# Reading mutations at a minibinder interface

The binder covers an arginine-rich surface on an OB-fold nucleic acid binding domain protein from Haloferax. Here a helix presents hydrophobic side chains among its positive charges, with loops alongside. The binder is a helical miniprotein of 70 residues. All structures and binding outcomes below come from computation, not measurement.

Target sequence: MCGSRFDADHRGAAASAFPAVGRRLVNRLRARARRRLVGATPERRVHDLDGVARATVVGTVAGVAGDGPAVEVWRGEASAGDGRRGDGSRPVVGRATRPFVLRDATGEVRVRVPPGGHVAFGGEEVTGVVARGDEVSVTGRVVRGRDRERRRLLTGPRFVVRAGDT

Starting binder: HVTLEEIVEVFTDALENAEELGPEFDGYIEMINLALDIIEASGGNLDDEEMELIMMAYDLFMEAIKKRNQ

Predicted complex (target, then binder):
């Protein structure tokens, strides 16, 4: 279910519904957004997210949608798709993400890792897992929820989730 | 003939409803987030290329919504 399930399922569904001209537009928009965005995103507590466009929130993963970890990143160097050793002459990096709930002392906020969002693990690790109970730092756009609970959502461009930073 | 203010309202509403739109709209949601980041960072003072990109994003999203509602 690792990168092959998530990337194939998620990317395949997005690709079939999102036209090629849209992908080119996203690339141009991303380049422009990077040139416009400078400086660190302020750290805030969940209860201080009202009226805030972007934030960094530090907390613990309190829940994950579905069965599995919030984030998993793996390298398939030795496994060319099915775990068979010896085919790893070509490195592959897989990634799976699930929406999750981030909790700090003041409340909970939903998190969705967007396509292209950055995931970092502690030290120089490129691979790892973010699961329920893990402490993470999430940076992203604050979106108002329209569900009955009106929970805010962290997602959007220049998204970063960092785990294991201690 | 749409104004920037109207575009921001539509995009913000789409972000608030993103879960109800479903995964087939994930590409559009990413596009919208990037457009809003540019608008916010510019303080509304977009150059011509940025305005063109945002108008293209708006048109593409509205076309998708129209198809969904058929």
């Amino acid at each position: 279910m690792c990168g092959s399930r998530f990337d194939a399922d998620h990317r395949g569904a997005a690709a079939s519904a999102f036209p090629a001209v849209g992908r080119r537009l996203v690339n141009r928009l991303r380049a422009r957004a990077r040139r416009r965005l400078v400086g660190a995103t302020p750290e805030r507590r969940v209860h201080d997210l009202d009226g805030v466009a972007r934030a960094t929130v530090v907390g613990t993963v309190a829940g994950v949608a579905g069965d599995g970890p919030a984030v998993e990143v793996w390298r398939g160097e030795a496994s060319a798709g099915d775990g068979r050793r010896g085919d790893g002459s070509r490195p592959v990096v897989g990634r799976a993400t699930r929406p999750f709930v981030l909790r700090d002392a003041t409340g909970e906020v939903r998190v969705r890792v967007p396509p292209g969002g950055h995931v970092a693990f502690g030290g120089e690790e490129v691979t790892g897992v973010v699961a329920r109970g893990d402490e993470v730092s999430v940076t992203g756009r604050v979106v108002r929820g329209r569900d009955r609970e009106r929970r805010r959502l962290l997602t959007g461009p220049r998204f970063v989730v960092r785990a294991g930073d201690t | 003939h749409v104004t920037l203010e109207e575009i921001v309202e539509v995009f913000t509403d789409a972000l608030e409803n993103a879960e109800e739109l479903g995964p087939e709209f994930d590409g559009y949601i990413e596009m919208i987030n990037l457009a809003l980041d540019i608008i916010e960072a510019s303080g509304g003072n977009l150059d011509d290329e940025e305005m063109e990109l945002i108008m293209m994003a708006y048109d593409l999203f509205m076309e998708a919504i129209k198809k969904r509602n058929q």

Binder helices 2 and 3 lay M31, L34, I38 and L53 against the target helix, around target L25, V26 and L29. The binder's acidic E30, D47, E49 and E50 pair with arginines on that helix, while D13 and E40 reach target R146 and R141, respectively.

Residues belong to the binder unless marked as the target's. Each mutant is made from, and compared with, the reference: the best design so far, initially the starting binder.

## 1. I29K, E30D, N33E and D47S

Assuming the binder acquires I29K, E30D, N33E and D47S, the complex is predicted to be about as stable as before. The shorter D30 keeps the salt bridge to target R30 but leaves target V26. E33 touches target P157 but no longer target G156, S47 gives up the bridge to target R32, and position 29 stays unengaged. The reference is unchanged.

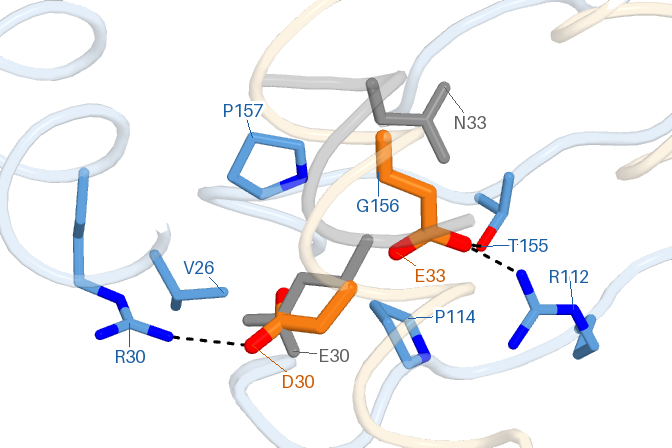
N33E and E30D near target V26, R30, G156 and P157, with old side chains gray, new ones orange and target residues blue. Each close-up shows one of several predicted models, with close polar atoms joined by dashes; some don't hold up in repeat predictions, and the text doesn't count them.

## 2. E16D and L21F

Basically, E16D with L21F moves predicted binding neither up nor down. On helix 1, position 16 trades target R146 for target V143, while loop position 21 finds no lasting partner with either side chain. L60 loses target P19 at no evident net cost. Neither mutation is kept.

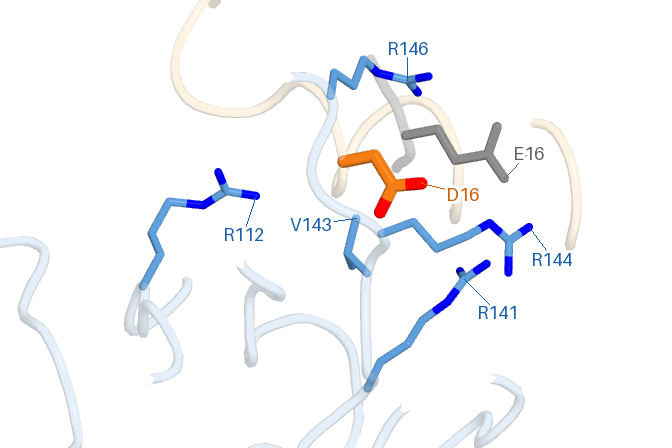
E16D with target V143, R144 and R146.

## 3. Y28K and E40H

Once Y28K and E40H are in place, the binder is expected to hold the target much as before. K28 loses the tyrosine's packing against target F18 and its hydrogen bond to the target A17 backbone. H40 drops the salt bridge to target R141. The binder also shifts and sheds some hydrophobic packing, so the contacts do not explain the even result. The reference stays.

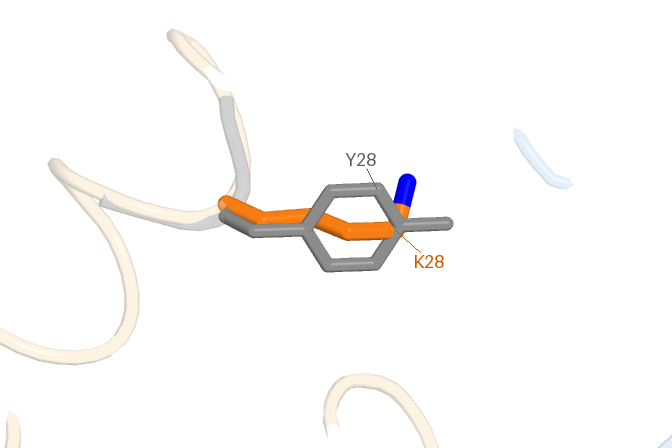
Y28K, with the old binder superimposed on the new pose and no target residue near enough to draw.

## 4. I29F and E50R

Incorporating I29F and E50R is predicted to reduce affinity. On helix 3, E50 bridges target R32 and R36; arginine still lies against the former but forms neither bridge, and neighboring E49 loses its bridge to target R28. F29 gains a contact with target P115. Repulsion between like charges is a likely cause, though the mutations are not separated. Both are discarded.

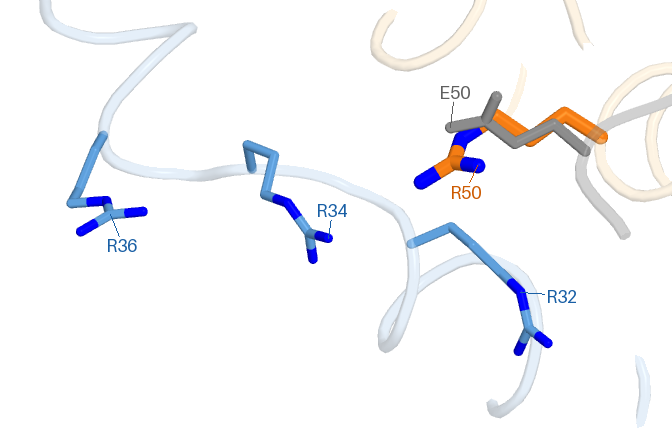
E50R beside target R32, R34 and R36.

## 5. E19L, L36R, E40H and E50K

As I read the prediction, E19L, L36R, E40H and E50K together are a large loss for binding. The mutant cannot be placed reliably on the target. In the reference, which stays, E40 and E50 form salt bridges, L36 grazes target R141, and E19 is free. Removing acids while adding bases plausibly makes a poor match for so positive a surface.

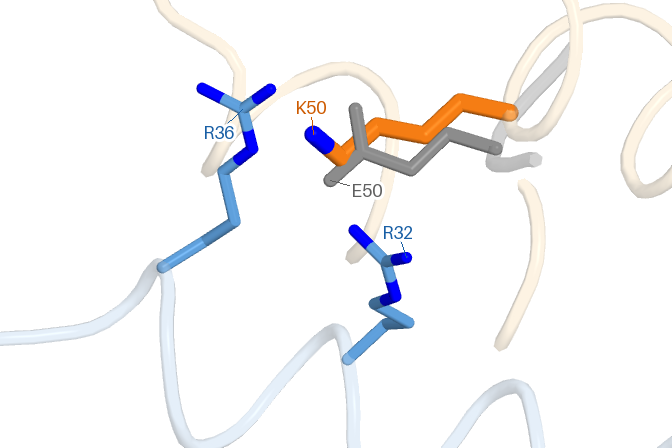
E50K, overlaid on the earlier design's pose, with target R32 and R36.

## 6. D26E and E50D

Per the calculation, D26E with E50D appears neutral for binding. Aspartate 50 no longer packs against target R32 but still bridges target R32 and R36, suggesting that the shorter acid can serve here. Position 26 remains out of steady contact. The binder shifts, and E40 picks up target R158. The reference is retained.

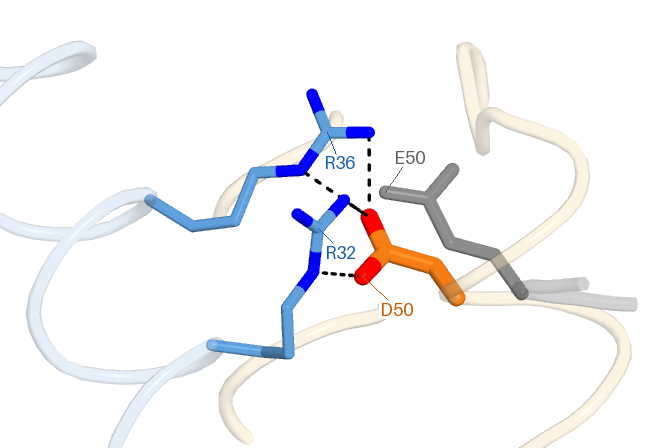
E50D with target R32 and R36.

## 7. E16V and L36V

Assuming the binder takes on E16V and L36V, the modelled complex is about as stable as before. V16 leaves target R146, V36 loses leucine's faint touch on target R141, and A41 gains target L37. Neither original side chain seems essential in this pose. Nothing is carried forward.

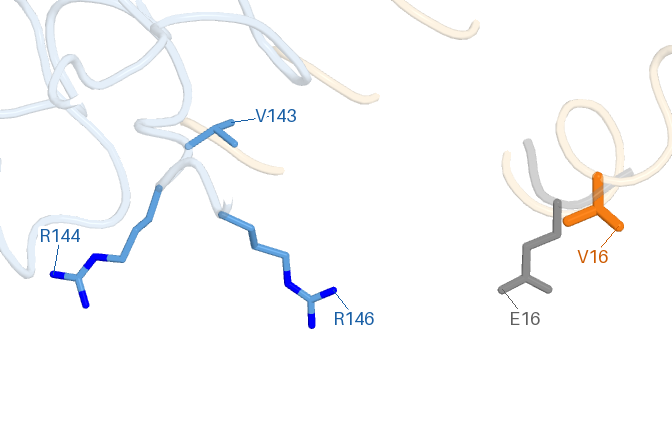
E16V near target V143, R144 and R146.

## 8. D13P, M31L, L34Q and E50G

Basically, D13P, M31L, L34Q and E50G push predicted binding sharply downward. No dependable pose emerges. Beforehand, D13 and E50 make salt bridges, M31 rests on target F18, L25 and V26, and L34 on target L29 and R30. A polar glutamine may suit that patch badly, while proline and glycine remove charges and can destabilize helices. Blame cannot be divided, and the reference stands.

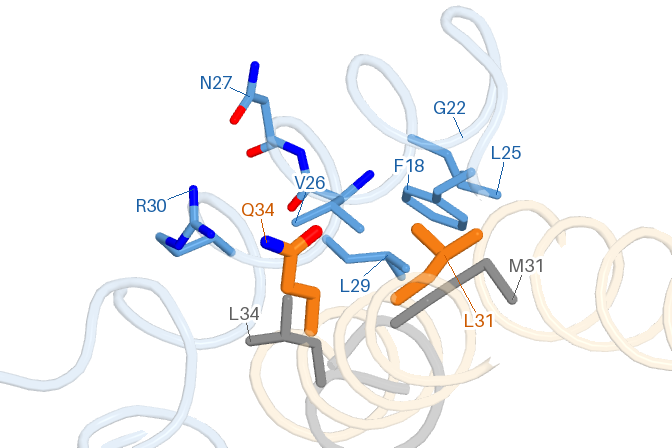
L34Q and M31L, placed on the earlier design's pose, with target F18, L25, V26, L29 and R30.

## 9. E16L and D37E

Once it carries E16L and D37E, the binder is predicted to bind about as before. L16 moves from target R146 to target V143, R144 and G145. The longer E37 keeps target P157 and adds target A33 and R158. Meanwhile E49 loses its bridge to target R28, so gains and losses may cancel. The reference does not change.

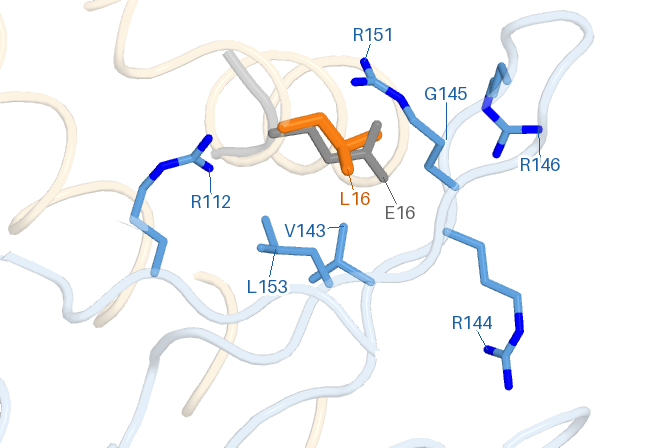
E16L by target V143, R144, G145 and R146, with the old binder fitted to the new pose.

## 10. G27F and E50W

Incorporating G27F and E50W is expected to reduce affinity greatly. F27 reaches target A15 and F18 from a position where glycine hardly meets the target. W50 lies against target L29 and R32 but cannot form glutamate's salt bridges, and E30 and I38 lose some packing. The lost charge pairs may outweigh the new aromatic contacts. Both mutations are dropped.

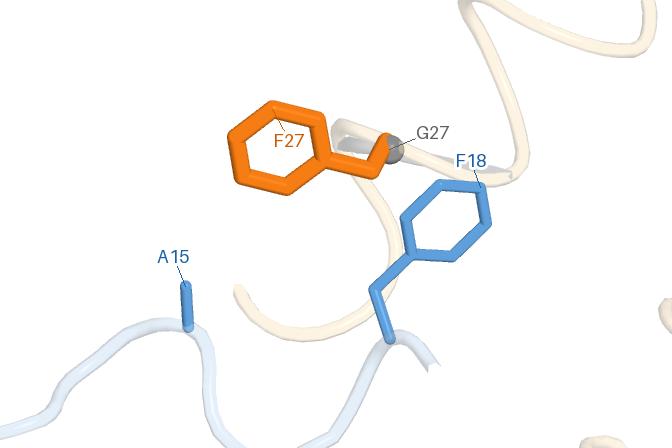
G27F with target A15 and F18, the old binder superimposed on the new pose.

## 11. E16L and A57E

The way I see it, E16L with A57E is a large predicted loss for binding. The mutant has no trustworthy pose. Since E16L is tolerated in mutant 9, suspicion falls on A57E. This helix 3 alanine sits just short of target L25 and L29, where glutamate would probably crowd a charge into hydrophobic surroundings. The reference stays.

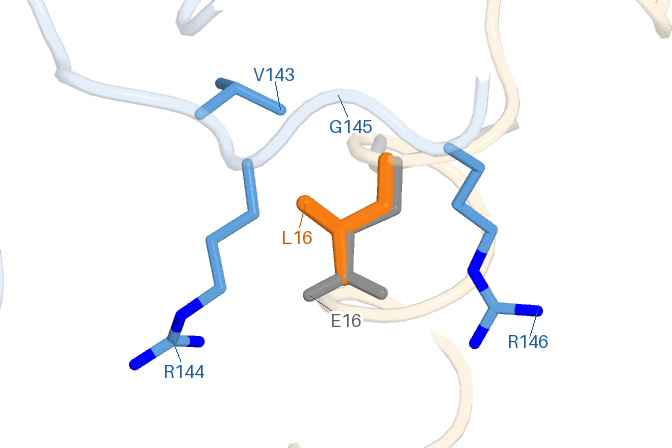
E16L, overlaid on the earlier design's pose, near target V143, R144, G145 and R146.

## 12. D26N, L34I, E40I and E49Q

Per the prediction, D26N, L34I, E40I and E49Q appear neutral together. Isoleucine, hydrophobic and the same size as leucine, preserves the packing on target L29 and R30. Position 26 stays free. I40 and Q49 give up their salt bridges, which suggests that not every charge pair is essential. None is adopted.

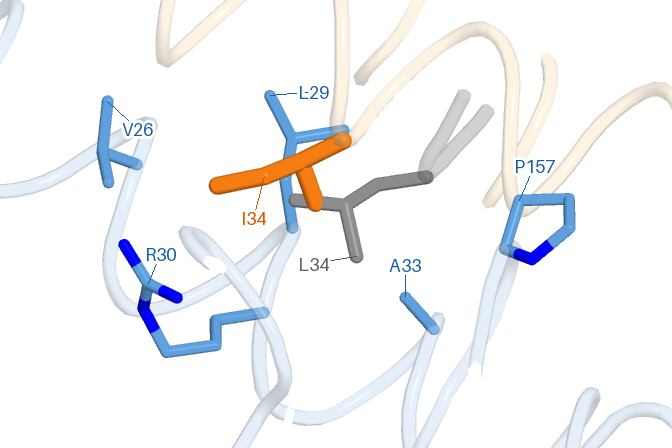
L34I among target V26, L29, R30, A33 and P157.

## 13. G27Y, M56D, A57G and R68Y

Assuming the binder acquires G27Y, M56D, A57G and R68Y, the complex is predicted to be more stable. Where glycine offers almost nothing, Y27 sets its ring against target F18 and P115. The backbones of A18, L21 and G22 gain hydrogen bonds to target R112. D56 still meets target L25, G57 only brushes it, and position 68 has no steady partner.

Aromatic rings pack well against phenylalanine and proline, making Y27 a plausible contributor, though no mutant isolates it. All four mutations enter the new reference.

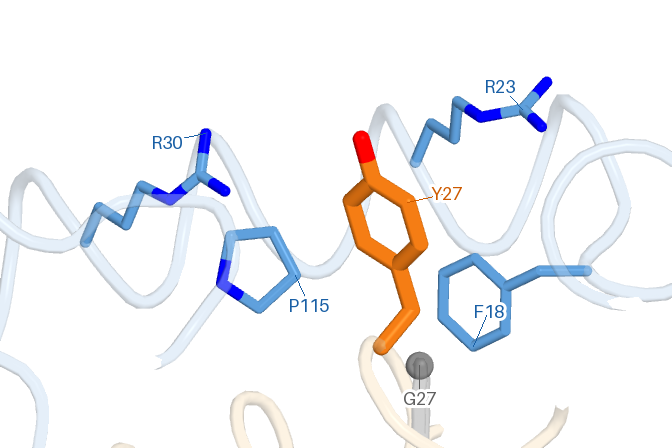
G27Y with target F18, R23, R30 and P115.

## 14. E24D, E30D, L34E and I38E

Basically, E24D, E30D, L34E and I38E drive computed binding far downward. The binder finds no reliable placement. In the reference, L34 and I38 share target L29, E30 engages target R30 and the loop around target P115, and E24 is marginal. Even on a positive target, burying acids in place of hydrophobic side chains is probably costly. The set is rejected.

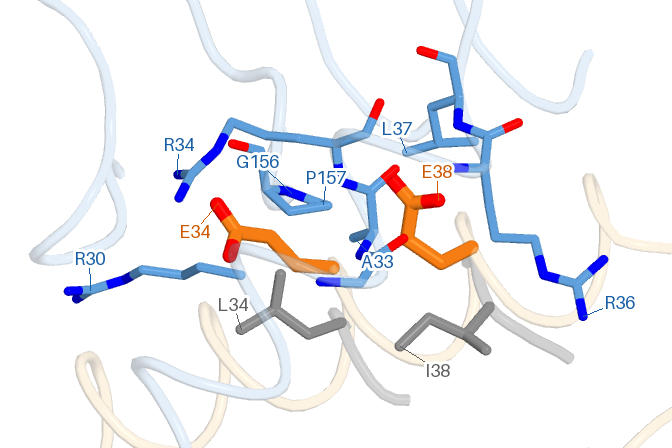
I38E and L34E, placed on the earlier design's pose, with target R30, R32, A33 and P157.

## 15. A18D and L21Y

Once A18D and L21Y are introduced, the binder is predicted to grip the target more tightly. Both original residues hydrogen-bond to target R112 through their backbones. Now D18 forms salt bridges with target R112 and R152, while Y21 only skims target R5 and F6. The backbones of L15 and E16 also bond to target R152, and L15 meets target L154, although D13 loses target R146.

The new acid may anchor helix 1 against the target's strands, but its effect is not separated from that of Y21. This mutant becomes the reference.

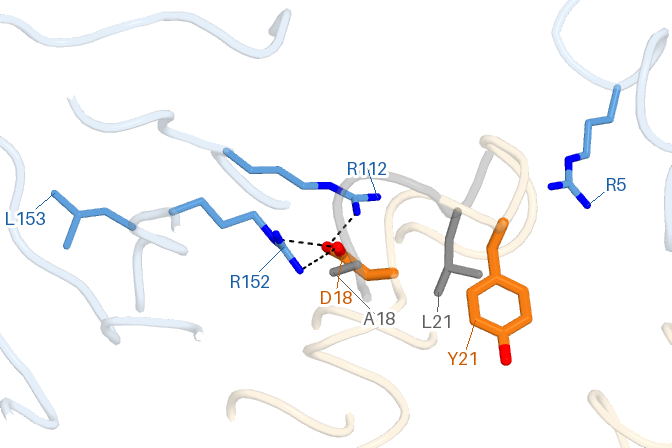
A18D and L21Y near target R5, R112 and R152.

## 16. L34N and E40R

Incorporating L34N and E40R is predicted to cut affinity severely. N34 still touches target L29 and R30, but with a polar amide, and it loses target P157. R40 cannot pair with target R141. The binder shifts, and L15 and E16 release target R152. Since mutants 3 and 12 tolerate losing the E40 bridge, polarity at 34 or positive charge at 40 seems the likelier cause. The reference holds.

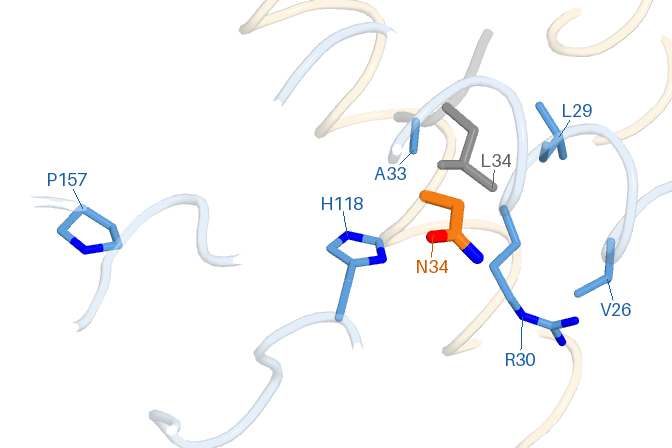
L34N with target V26, L29, R30 and P157.

## 17. G22D and E50D

To my eye, G22D with E50D is a large loss for modelled binding. D50 keeps the bridges to target R32 and R36, and loop position 22 remains only faintly in contact. Yet the binder moves, and helix 1 loses contacts with target R152 and L154. E50D is tolerated in mutant 6, so the loop may need glycine's flexibility, or the shorter acid may suit this reference less. Neither is kept.

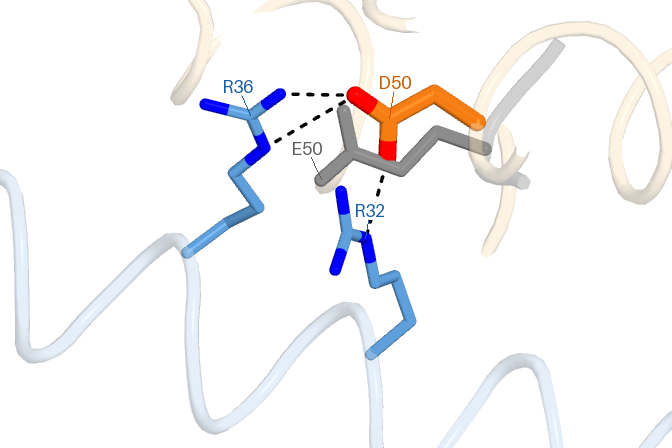
E50D beside target R32 and R36, with the old binder fitted to the new pose.

## 18. E20A, Y28F, L34F and E50D

Per the calculation, E20A, Y28F, L34F and E50D appear to compromise binding badly. A20 loses a backbone hydrogen bond to target R5, F28 leaves target F18, and D50 retains the salt bridges. The bulkier F34 adds target V26 and H118 but loses target P157. It may wedge the binder into its altered pose, in which L15 and E16 let go of target R152, though the other mutations could contribute. The reference stays.

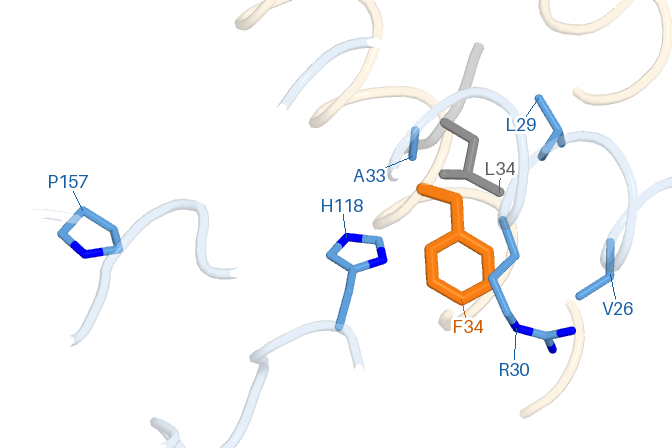
L34F among target V26, L29, R30, H118 and P157.

## 19. D13E and A41N

Assuming the binder acquires D13E and A41N, the complex is expected to be far less stable. Neither acid at position 13 has a steady partner, and N41 largely loses alanine's contact with target R36. The pose changes, again breaking helix 1 contacts with target R152 and L154. The local changes do not readily explain so large an effect. Both mutations are discarded.

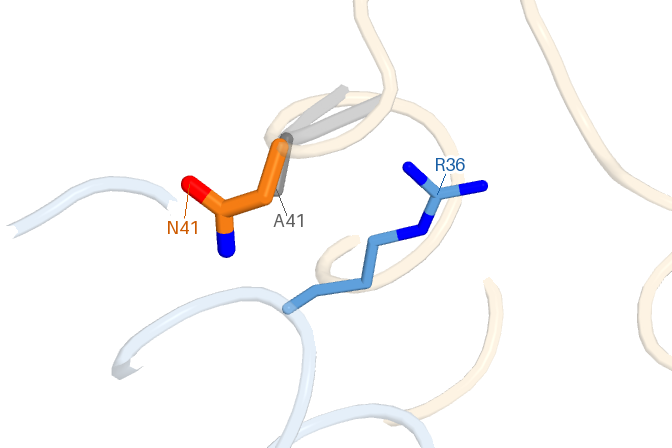
A41N next to target R36, with the old binder superimposed on the new pose.

## What this target wants from a binder

The best design overall is mutant 15, which carries A18D, L21Y, G27Y, M56D, A57G and R68Y and is predicted to bind far better than the start.

Final binder: HVTLEEIVEVFTDALENDEEYGPEFDYYIEMINLALDIIEASGGNLDDEEMELIMDGYDLFMEAIKKYNQ

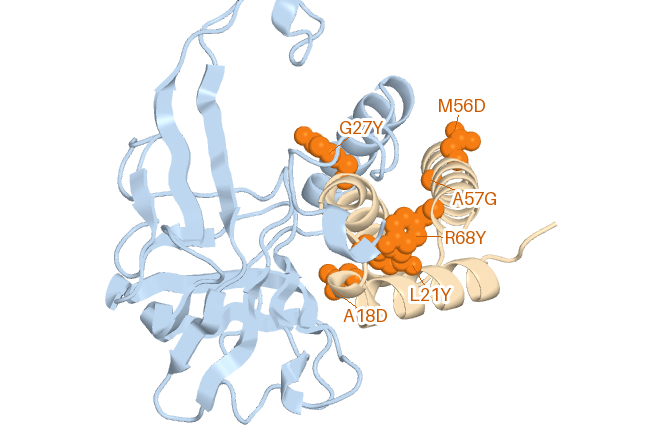
The whole final complex, with the target pale blue, the binder pale orange and side chains that differ from the start as orange spheres.

The predictions favor a hydrophobic center, with M31, L34, I38 and L53 covering target L25, V26 and L29. Leucine or isoleucine suits position 34, whereas every mutant with a polar, charged or aromatic residue there fares much worse, always alongside other mutations. Nearby, the favored design sets a tyrosine at 27 against target F18 and P115 and keeps position 57 small.

Around that center, the predictions favor acids that meet particular arginines: E50 with target R32 and R36, an acid at 30 with target R30, and D18 with target R112 and R152. The bridges from positions 40, 47 and 49 look more dispensable, at least in the starting design.

They argue against removing or reversing the charge at 50, and against acids at 34, 38 or 57. They also favor keeping helix 1 seated on target R152 and L154, since every mutant that loses those contacts has much weaker predicted binding. Even small residues with little contact of their own, such as G22 and A41, are therefore best preserved.